The target is bacterial peptide deformylase, the metalloenzyme that removes the formyl group from the first methionine of newly made proteins. Its binding site is a cleft lined by strands, loops and a helix, with a further helical patch alongside.

Target sequence: MGLLKVARMGHPVLVAKAAEVSPEDLAGDRIQRLIDDMIDTMRDERGVGLAAPQVHESLRLFVMDPGPTEEGDGEGGAANRPAVDPDSGLRVLVDPVLTPRGGDRLQLWEGCLSIPGIRGLTERHAAVEVRYLDRNGREQHEVFEDFPAAVVQHENDHLDGLFFFSRMPDLTRIAFDDELARHGSLDEDEGELPDAGSPAAGENSPAG

The starting design is a 66-residue minibinder: MLTVKEMFEKHGYEVININDIAVFSDGIPPSRAIYAEKDGKEYMAYVLYEAEEIESLDDLYDFREI

Backbone model:
């Protein structure tokens, strides 16, 4: 058991293309221990994903546990209870290959364990097909939709040395997370409420 | 179980805003941000995006003074 240090933006490992994991290495103790330590680290952070480059390993490997989907412990509203088996949503993905499915997109304010305190407005595919090896080297083929699709794309980007910045259509839509919590997004076109209970533009906006 | 607003108020916080925008990271599941005040101090937390009610403040993510 070991908690791994999370690499922060600026470390070269986070901008390198990661290497595939050979069958011999995957079967070996080093990679299996790395997988266990990554799972422990993700769980300690209470996170939903962690890619090997984020723990200083330039390998095409990540773990994720996005939790129950819309069917989980309640229809869309009460999904904060743990499943009977705490590992029920856990995936280990080795050498994954993603293919977008359909044309629907998601817009989300995304952050990253490797970039603390900052969020950016991204656009992701709403569904992806993923082919990958599990930790035992067995081929898997899954479709992820909605938030799990966003998670798997986020983690896969780390394997290619990319941060969520590469998925932002507008680089000015970036914020500190506390300011976003205080003020929310000003992106709604109809959210320009000149009068309805919101403070009017103050004395400080007379001219451009 | 209580709504997020009721749960915060039970513990003496005033909820100023619960954002409808979805946020996530590899460090938190898809969530809504909460902005609250208590005793002249500001706080934030995240609640799971689809959760309308919670069992305790321990169900929140990253609950902290800001």
């Amino acid at each position: 058991m070991g908690l791994l240090k999370v690499a922060r933006m600026g470390h070269p490992v986070l901008v390198a293309k990661a290497a595939e994991v050979s069958p011999e290495d995957l079967a070996g103790d080093r990679i299996q221990r790395l997988i266990d330590d990554m799972i422990d680290t993700m769980r300690d952070e209470r996170g939903v994903g962690l890619a090997a480059p984020q723990v200083h390993e330039s390998l095409r490997l990540f773990v994720m546990d996005p939790g129950p989907t819309e069917e989980g412990d309640g229809e869309g509203g009460a999904a904060n209870r743990p499943a009977v088996d705490p590992d029920s949503g856990l995936r280990v993905l080795v050498d994954p290959v993603l293919t977008p499915r359909g044309g629907d997109r998601l817009q989300l304010w995304e952050g990253c364990l490797s970039i603390p305190g900052i969020r950016g407005l991204t656009e992701r595919h709403a569904a992806v097909e993923v082919r990958y090896l599990d930790r035992n080297g067995r081929e898997q083929h899954e479709v992820f939709e909605d938030f799990p699709a966003a998670v798997v794309q986020h983690e896969n980007d780390h394997l290619d040395g990319l941060f969520f910045f590469s998925r932002m259509p507008d680089l000015t839509r970036i914020a500190f997370d506390d300011e976003l919590a205080r003020h929310g997004s000003l992106d709604e076109d109809e959210g320009e409420l000149p009068d309805a209970g919101s403070p009017a533009a103050g004395e400080n906006s007379p001219a451009g | 179980m209580l709504t997020v607003k009721e749960m915060f108020e039970k513990h003496g916080y005033e909820v100023i805003n619960i954002n409808d925008i979805a946020v996530f990271s590899d460090g938190i599941p898809p969530s809504r941000a909460i902005y609250a005040e208590k005793d002249g101090k500001e706080y934030m937390a995240y609640v799971l995006y689809e959760a309308e009610e919670i069992e305790s403040l321990d169900d929140l993510y990253d609950f902290r003074e800001i």

All structures and binding outcomes here are computed predictions, not measurements. At the start, the binder's loop from Ile21 to Asp26 lies in the cleft, while its strands cover the patch from target Asp177 to Arg182. Each mutant is made from, and compared with, the best design so far, called the baseline.

The first mutant changes glycine 27 to histidine, glutamate 55 to tryptophan and isoleucine 66 to tyrosine. All are binder loop residues: Gly27 grazes target Glu45, Arg46, Gly47 and Leu113, Glu55 has no lasting contact, and Ile66 rests on target Asp178 and Arg182. The mutant ranks far worse and cannot be placed reliably on the target. Histidine may crowd a spot suited to glycine, but the three effects cannot be separated.

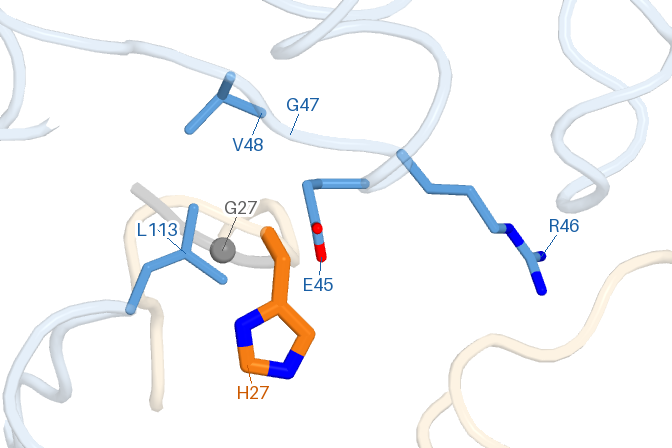
Glycine 27 to histidine, with the old residue gray, the new one orange, and target Glu45, Arg46, Gly47, Val48 and Leu113 blue. Only one of the repeated predictions is pictured each time, with dashes for its possible hydrogen bonds; only those that persist from model to model count as bonds in the text.

Proline 30 to leucine alters a loop residue lying against target Phe147. This is a better predicted binder and becomes the baseline. Leu30 keeps that contact, and Phe147 now meets binder Phe24 instead of Ala22. A longer side chain, or a backbone freed from proline's ring, may help the loop settle.

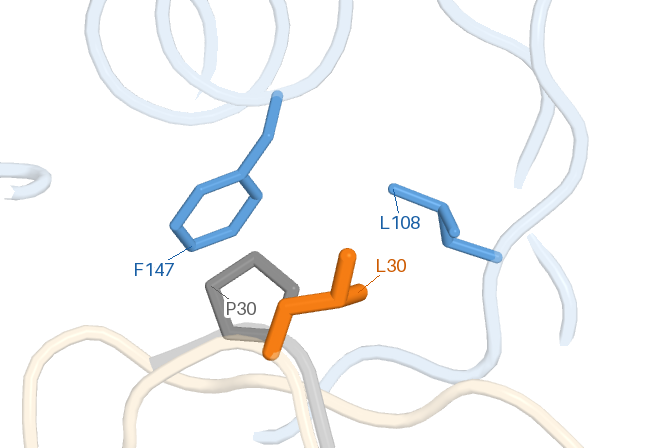
Proline 30 to leucine, beside target Leu108 and Phe147.

Binder Arg64, in a loop, forms a salt bridge with target Asp177. Changing arginine 64 to tyrosine comes out behind in the prediction. Tyrosine finds no stable partner on the target, so the lost charge pairing is the likely cost.

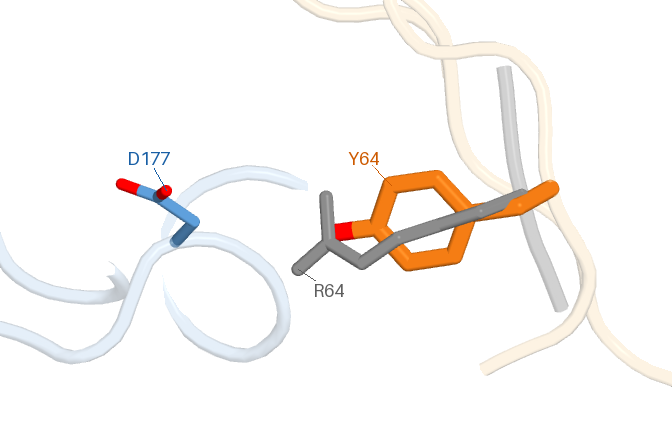
Arginine 64 to tyrosine, with target Asp177.

Leucine 30 to lysine returns to the position facing target Phe147. The mutation is predicted to be tolerated, with no clear gain, so leucine stays. Lysine also lies against the ring, and its hydrocarbon stem plausibly does the same job.

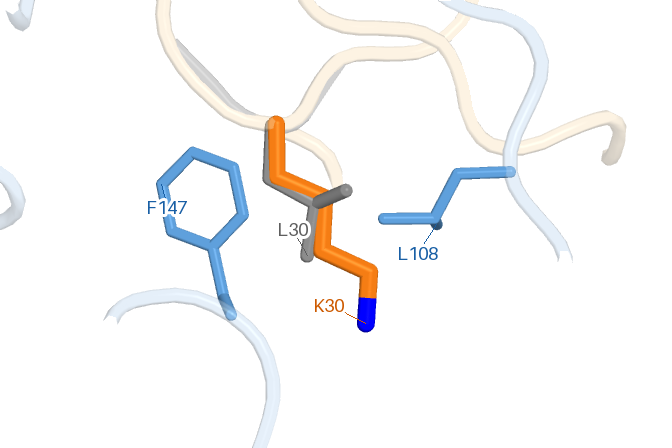
Leucine 30 to lysine, near target Leu108 and Phe147.

Phenylalanine 24 to proline replaces a loop residue nestled among target Leu108, Glu110, Phe147, Ala150, Val151 and His154. Its backbone hydrogen-bonds to target Trp109, Gly111 and Arg119. The mutant badly underperforms in silico. Proline only brushes the site, and its neighbours loosen: Ala22 and Val23 lose contacts with target Trp109, and Asp26 loses its backbone bond to target Val48. Proline has neither an aromatic ring nor an amide hydrogen, so it probably both empties the pocket and disrupts the backbone pairing.

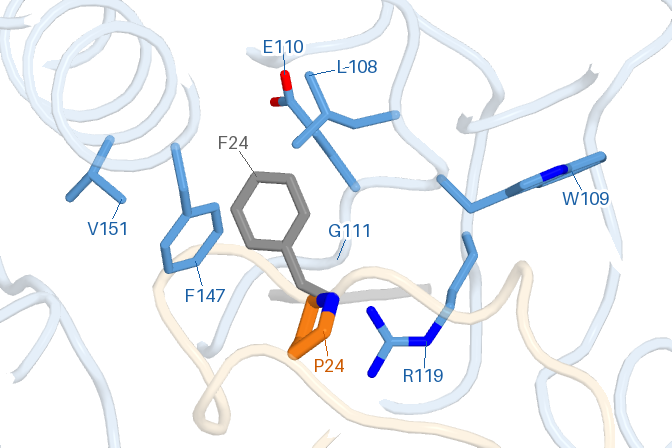
Phenylalanine 24 to proline, among target Leu108, Trp109, Gly111, Arg119 and Phe147.

Phenylalanine 24 to tryptophan alters the same pocket residue. It comes out ahead in the prediction and is carried forward. Trp24 keeps phenylalanine's contacts and also reaches target Val48, while binder Leu30 picks up target Leu108. The larger ring probably fills the pocket more completely. Binder Arg64 loses its salt bridge here, so a design can improve without that pairing.

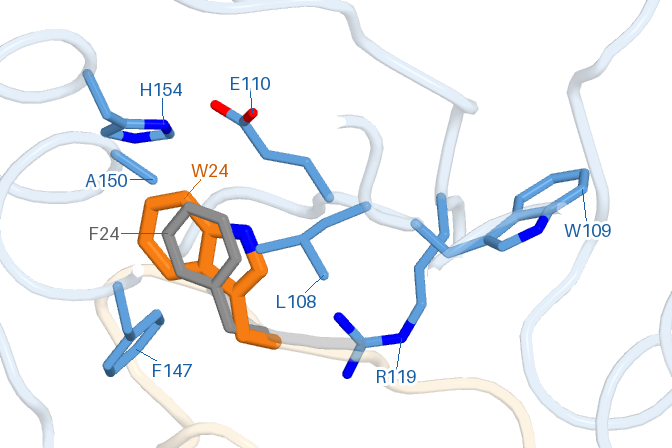
Phenylalanine 24 to tryptophan, among target Leu108, Glu110, Phe147, Ala150 and His154.

On the binder's first strand, Asn19 hydrogen-bonds to the backbone of target Ala181. Asparagine 19 to tryptophan is predicted to be severely damaging, and no dependable binding arrangement emerges. A bulky ring may not fit where the small amide approaches the helix, and losing the hydrogen bond could add to the cost.

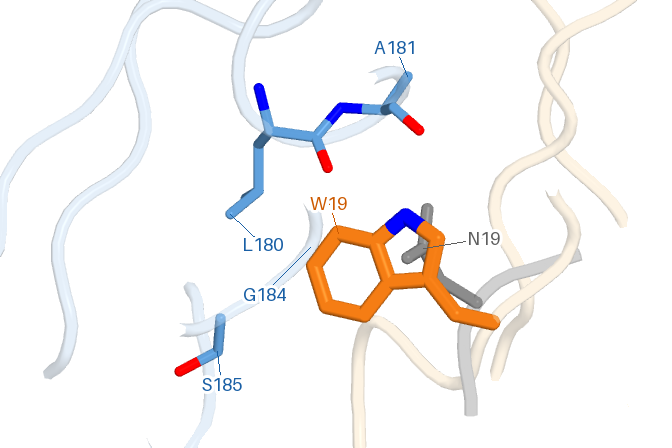
Asparagine 19 to tryptophan, overlaid on the baseline's pose beside target Leu180, Ala181, Gly184 and Ser185.

Isoleucine 21 to tyrosine changes a loop residue touching target Trp109, Leu180 and Ser185. The mutant ranks about level with the baseline and is not kept. Tyrosine adds contact with target Gly184 and a hydrogen bond to the Leu180 backbone, and binder Tyr35 gains target Ala181. The contacts do not explain why these additions bring no benefit.

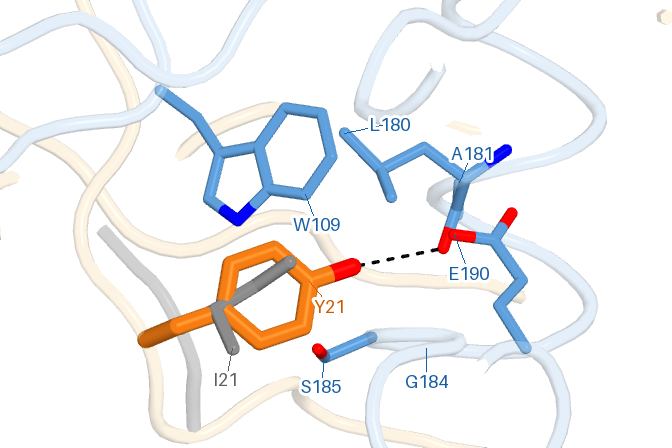
Isoleucine 21 to tyrosine, with target Trp109, Leu180, Gly184 and Ser185.

The next mutant combines alanine 22 to arginine, alanine 33 to isoleucine and glutamate 37 to histidine. In the loop, Ala22 pairs backbones with target Trp109. On the second strand, Ala33 touches target Ala181, while Glu37 has no regular target partner. The combination outperforms the baseline in silico and replaces it.

Arg22 keeps the pairing, lies along target Leu108 and hydrogen-bonds to the backbone of target Gln107. Ile33 covers target Leu180 as well as Ala181, whereas His37 still makes no lasting contact. Binder Tyr35 also gains target Ala181, and binder Tyr46 a hydrogen bond to target Asp177. Longer reach at positions 22 and 33 is a plausible explanation, though no single mutation can be credited.

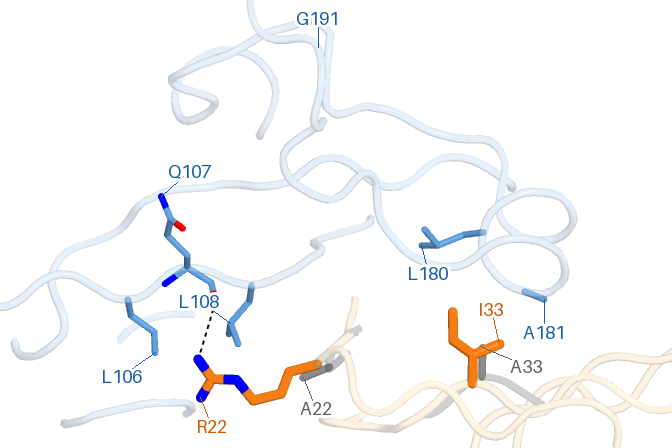
Alanine 22 to arginine and alanine 33 to isoleucine, with target Gln107, Leu108, Leu180 and Ala181.

Tryptophan 24 to glutamine, aspartate 26 to serine and tyrosine 46 to lysine come together. Trp24 occupies the pocket. Asp26 pairs backbones with target Val48 and Gly49 and hydrogen-bonds to target Gln54, His154 and the Leu113 backbone, despite the nearby negative charge of target Glu155. Tyr46, on the third strand, bonds to target Arg119 and Asp177. The result is a far poorer predicted binder, with no trustworthy pose. Lost pocket filling, lost hydrogen bonds and repulsion between lysine and Arg119 could each contribute.

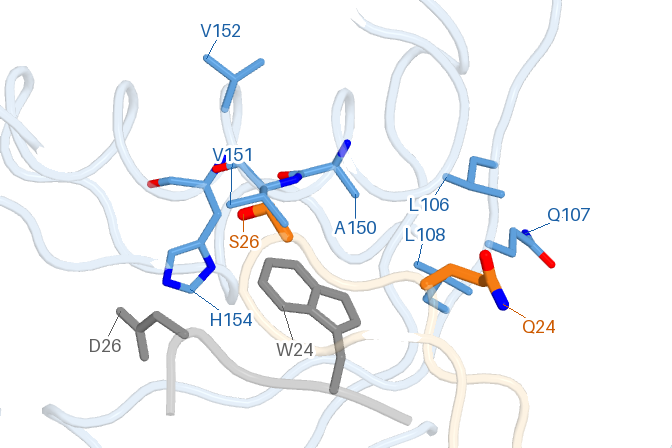
Aspartate 26 to serine and tryptophan 24 to glutamine, overlaid on the baseline's pose with target Leu108, Ala150, Val151 and His154.

Serine 25 to tryptophan enlarges a loop residue resting on target Gly111 and Cys112. The prediction hardly moves, and serine stays. The ring extends to target Leu113 and Arg119, binder Pro29 meets target Val48, and binder Arg64 regains its salt bridge. However, binder Trp24 loses its bond to Arg119, binder Tyr46 stops packing there, and binder Asp62 nears the like-charged target Asp177. Gains and losses may cancel.

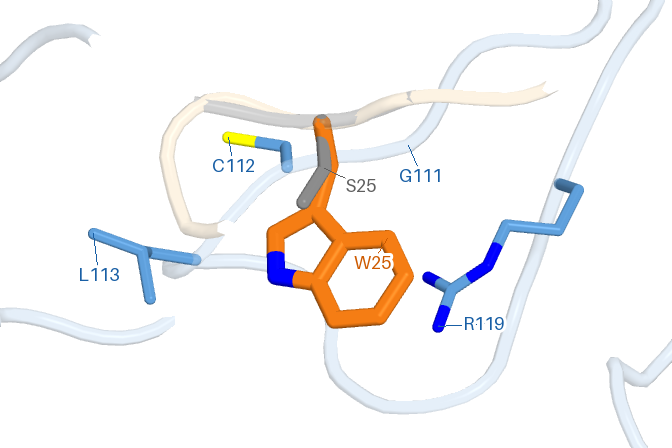
Serine 25 to tryptophan, beside target Gly111, Cys112, Leu113 and Arg119.

Another mutant carries glycine 27 to threonine, isoleucine 28 to aspartate and glutamate 42 to asparagine. Gly27 skims the cleft's edge, Ile28 lightly touches target Gly47 and Arg119, and Glu42, on the third strand, forms a salt bridge with target Arg182. It comes out far behind in the prediction. Thr27 presses against target Glu45 and Leu113, and Asp28 pairs with Arg119, but Asn42 lets go of Arg182. Binder Asp26 loses its bond to target Gly49 and its packing on target His154, and binder Asp58 its bond to target Arg46. A displaced loop, the missing Glu42 bridge, or both may outweigh the new contacts.

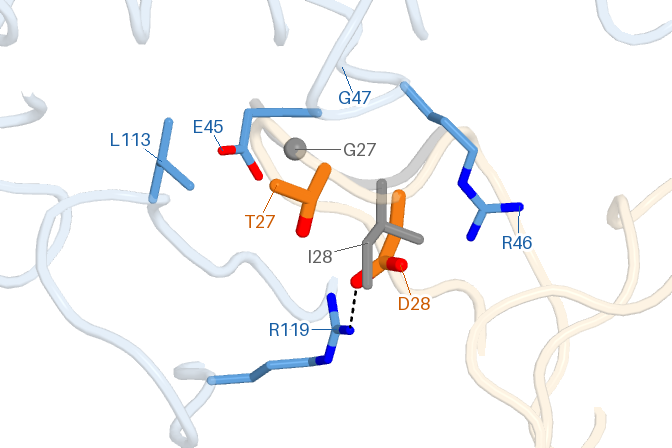
Glycine 27 to threonine and isoleucine 28 to aspartate, with target Glu45, Gly47, Leu113 and Arg119.

Aspartate 59 to glutamine removes a charge from a loop residue in marginal contact with target Arg46. It is predicted to be neutral and is not adopted. Glutamine stays just as peripheral, which probably explains the indifference.

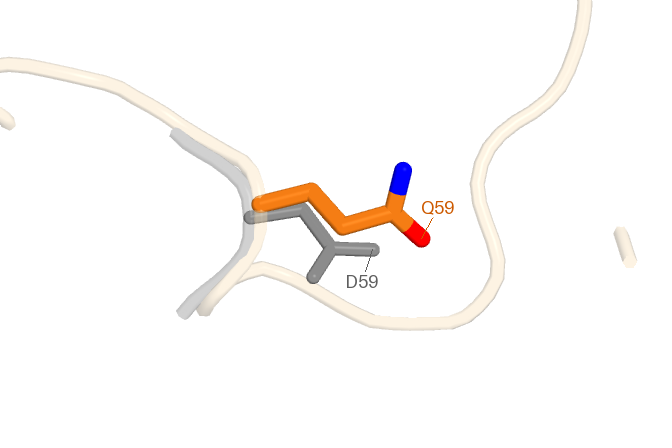
Aspartate 59 to glutamine, with no target residue near enough to draw.

Aspartate 59 to tyrosine is then joined by tyrosine 61 to asparagine and isoleucine 66 to phenylalanine. Of these loop residues, Asp59 grazes target Arg46, Tyr61 leans on it, and Ile66 touches target Asp178 and Arg182. This mutant ranks much worse. Tyr59 remains marginal and Phe66 keeps the same partners, but Asn61 scarcely reaches Arg46. Losing the aromatic ring against arginine is a reasonable suspect, although that mutation is not tested alone.

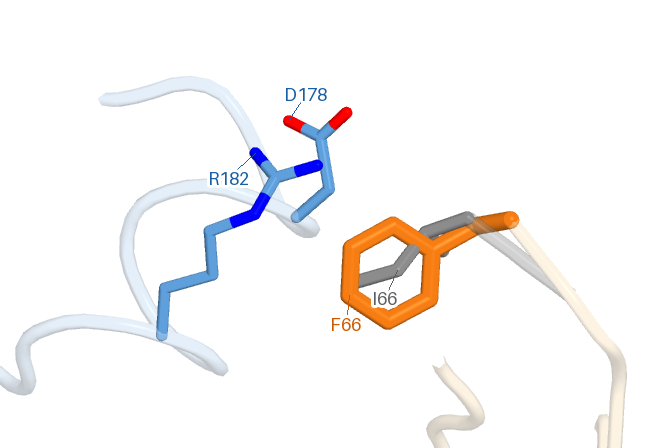
Isoleucine 66 to phenylalanine, beside target Asp178 and Arg182.

Tryptophan 24 to asparagine changes only the residue held in the pocket around target Leu108, Phe147 and Val151. The mutation is predicted to be highly damaging, leaving the binder's placement uncertain. Asparagine can still make backbone hydrogen bonds, which suggests that those are not enough without a large nonpolar side chain.

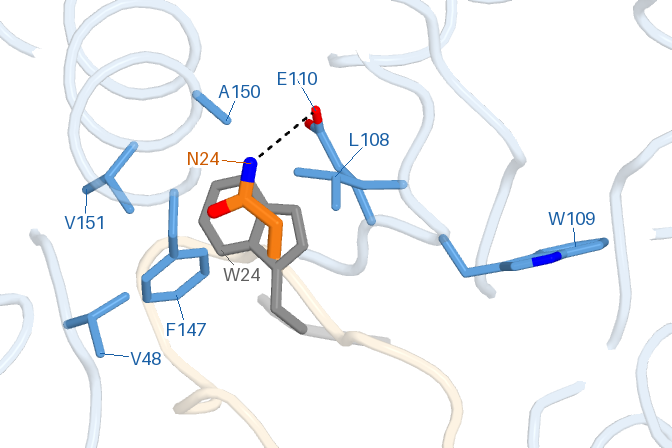
Tryptophan 24 to asparagine, among target Val48, Leu108, Phe147, Ala150 and Val151.

Arginine 22 to alanine, tryptophan 24 to phenylalanine and isoleucine 33 to alanine restore three starting residues. In the baseline, Arg22 reaches target Gln107 and Leu108, Trp24 fills the pocket as far as target Val48, and Ile33 covers target Leu180 and Ala181. The mutant underperforms in silico. Backbone pairing survives, but the smaller side chains give up their extra reach. Binder Leu30, Tyr46 and Asp58 also lose contacts, although Arg64 recovers its bridge. This supports a joint benefit from the larger residues.

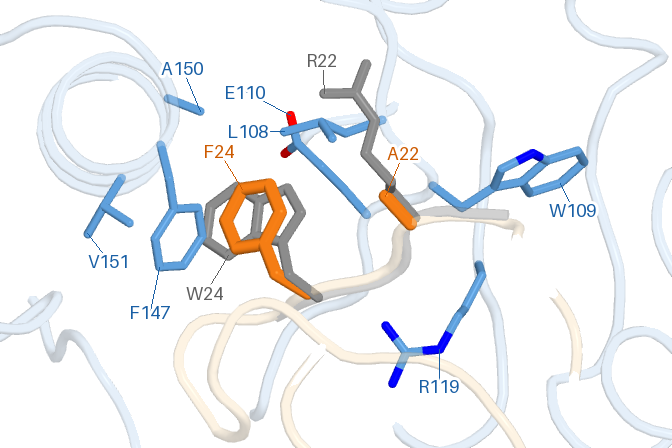
Tryptophan 24 to phenylalanine and arginine 22 to alanine, with target Leu108, Trp109, Phe147 and Val151.

The best design overall carries proline 30 to leucine, phenylalanine 24 to tryptophan, alanine 22 to arginine, alanine 33 to isoleucine and glutamate 37 to histidine. It is a far better predicted binder than the start, and its interface is modelled with confidence.

Final sequence: MLTVKEMFEKHGYEVININDIRVWSDGIPLSRIIYAHKDGKEYMAYVLYEAEEIESLDDLYDFREI

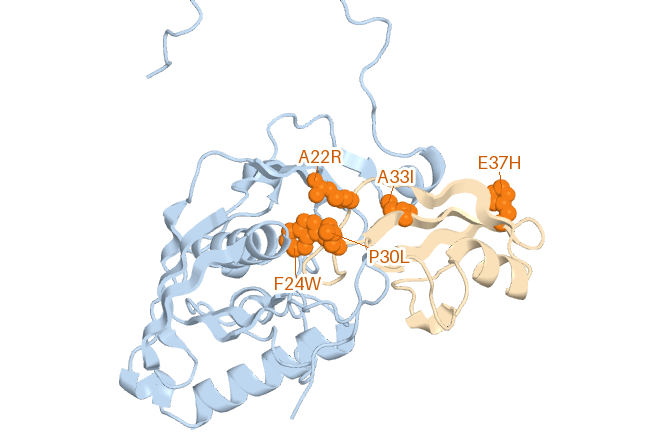
The final complex, with the target pale blue, the binder pale orange, and side chains that differ from the start as orange spheres.

Against this target, the predictions favor a binder loop that pairs its backbone with target Trp109, Gly111, Val48 and Gly49 and sinks a large aromatic residue at position 24 into the pocket, tryptophan in preference to phenylalanine. They favor leucine or lysine over proline at 30, and asparagine over tryptophan at 19. Arginine at 22 and isoleucine at 33 are supported as part of a group. Binder Asp26 and Tyr46 supply hydrogen bonds, Glu42 a charge opposite target Arg182, and Tyr61 a ring against target Arg46. These appear worth keeping, as does the small Gly27, though the evidence comes only from combined mutations.

Positions 21, 25 and 59 each accept a single substitution without predicted gain, so extra contacts alone promise little. The clearest things to avoid are proline or a small polar residue at 24 and a bulky ring at 19, with a smaller predicted penalty for tyrosine in place of arginine at 64.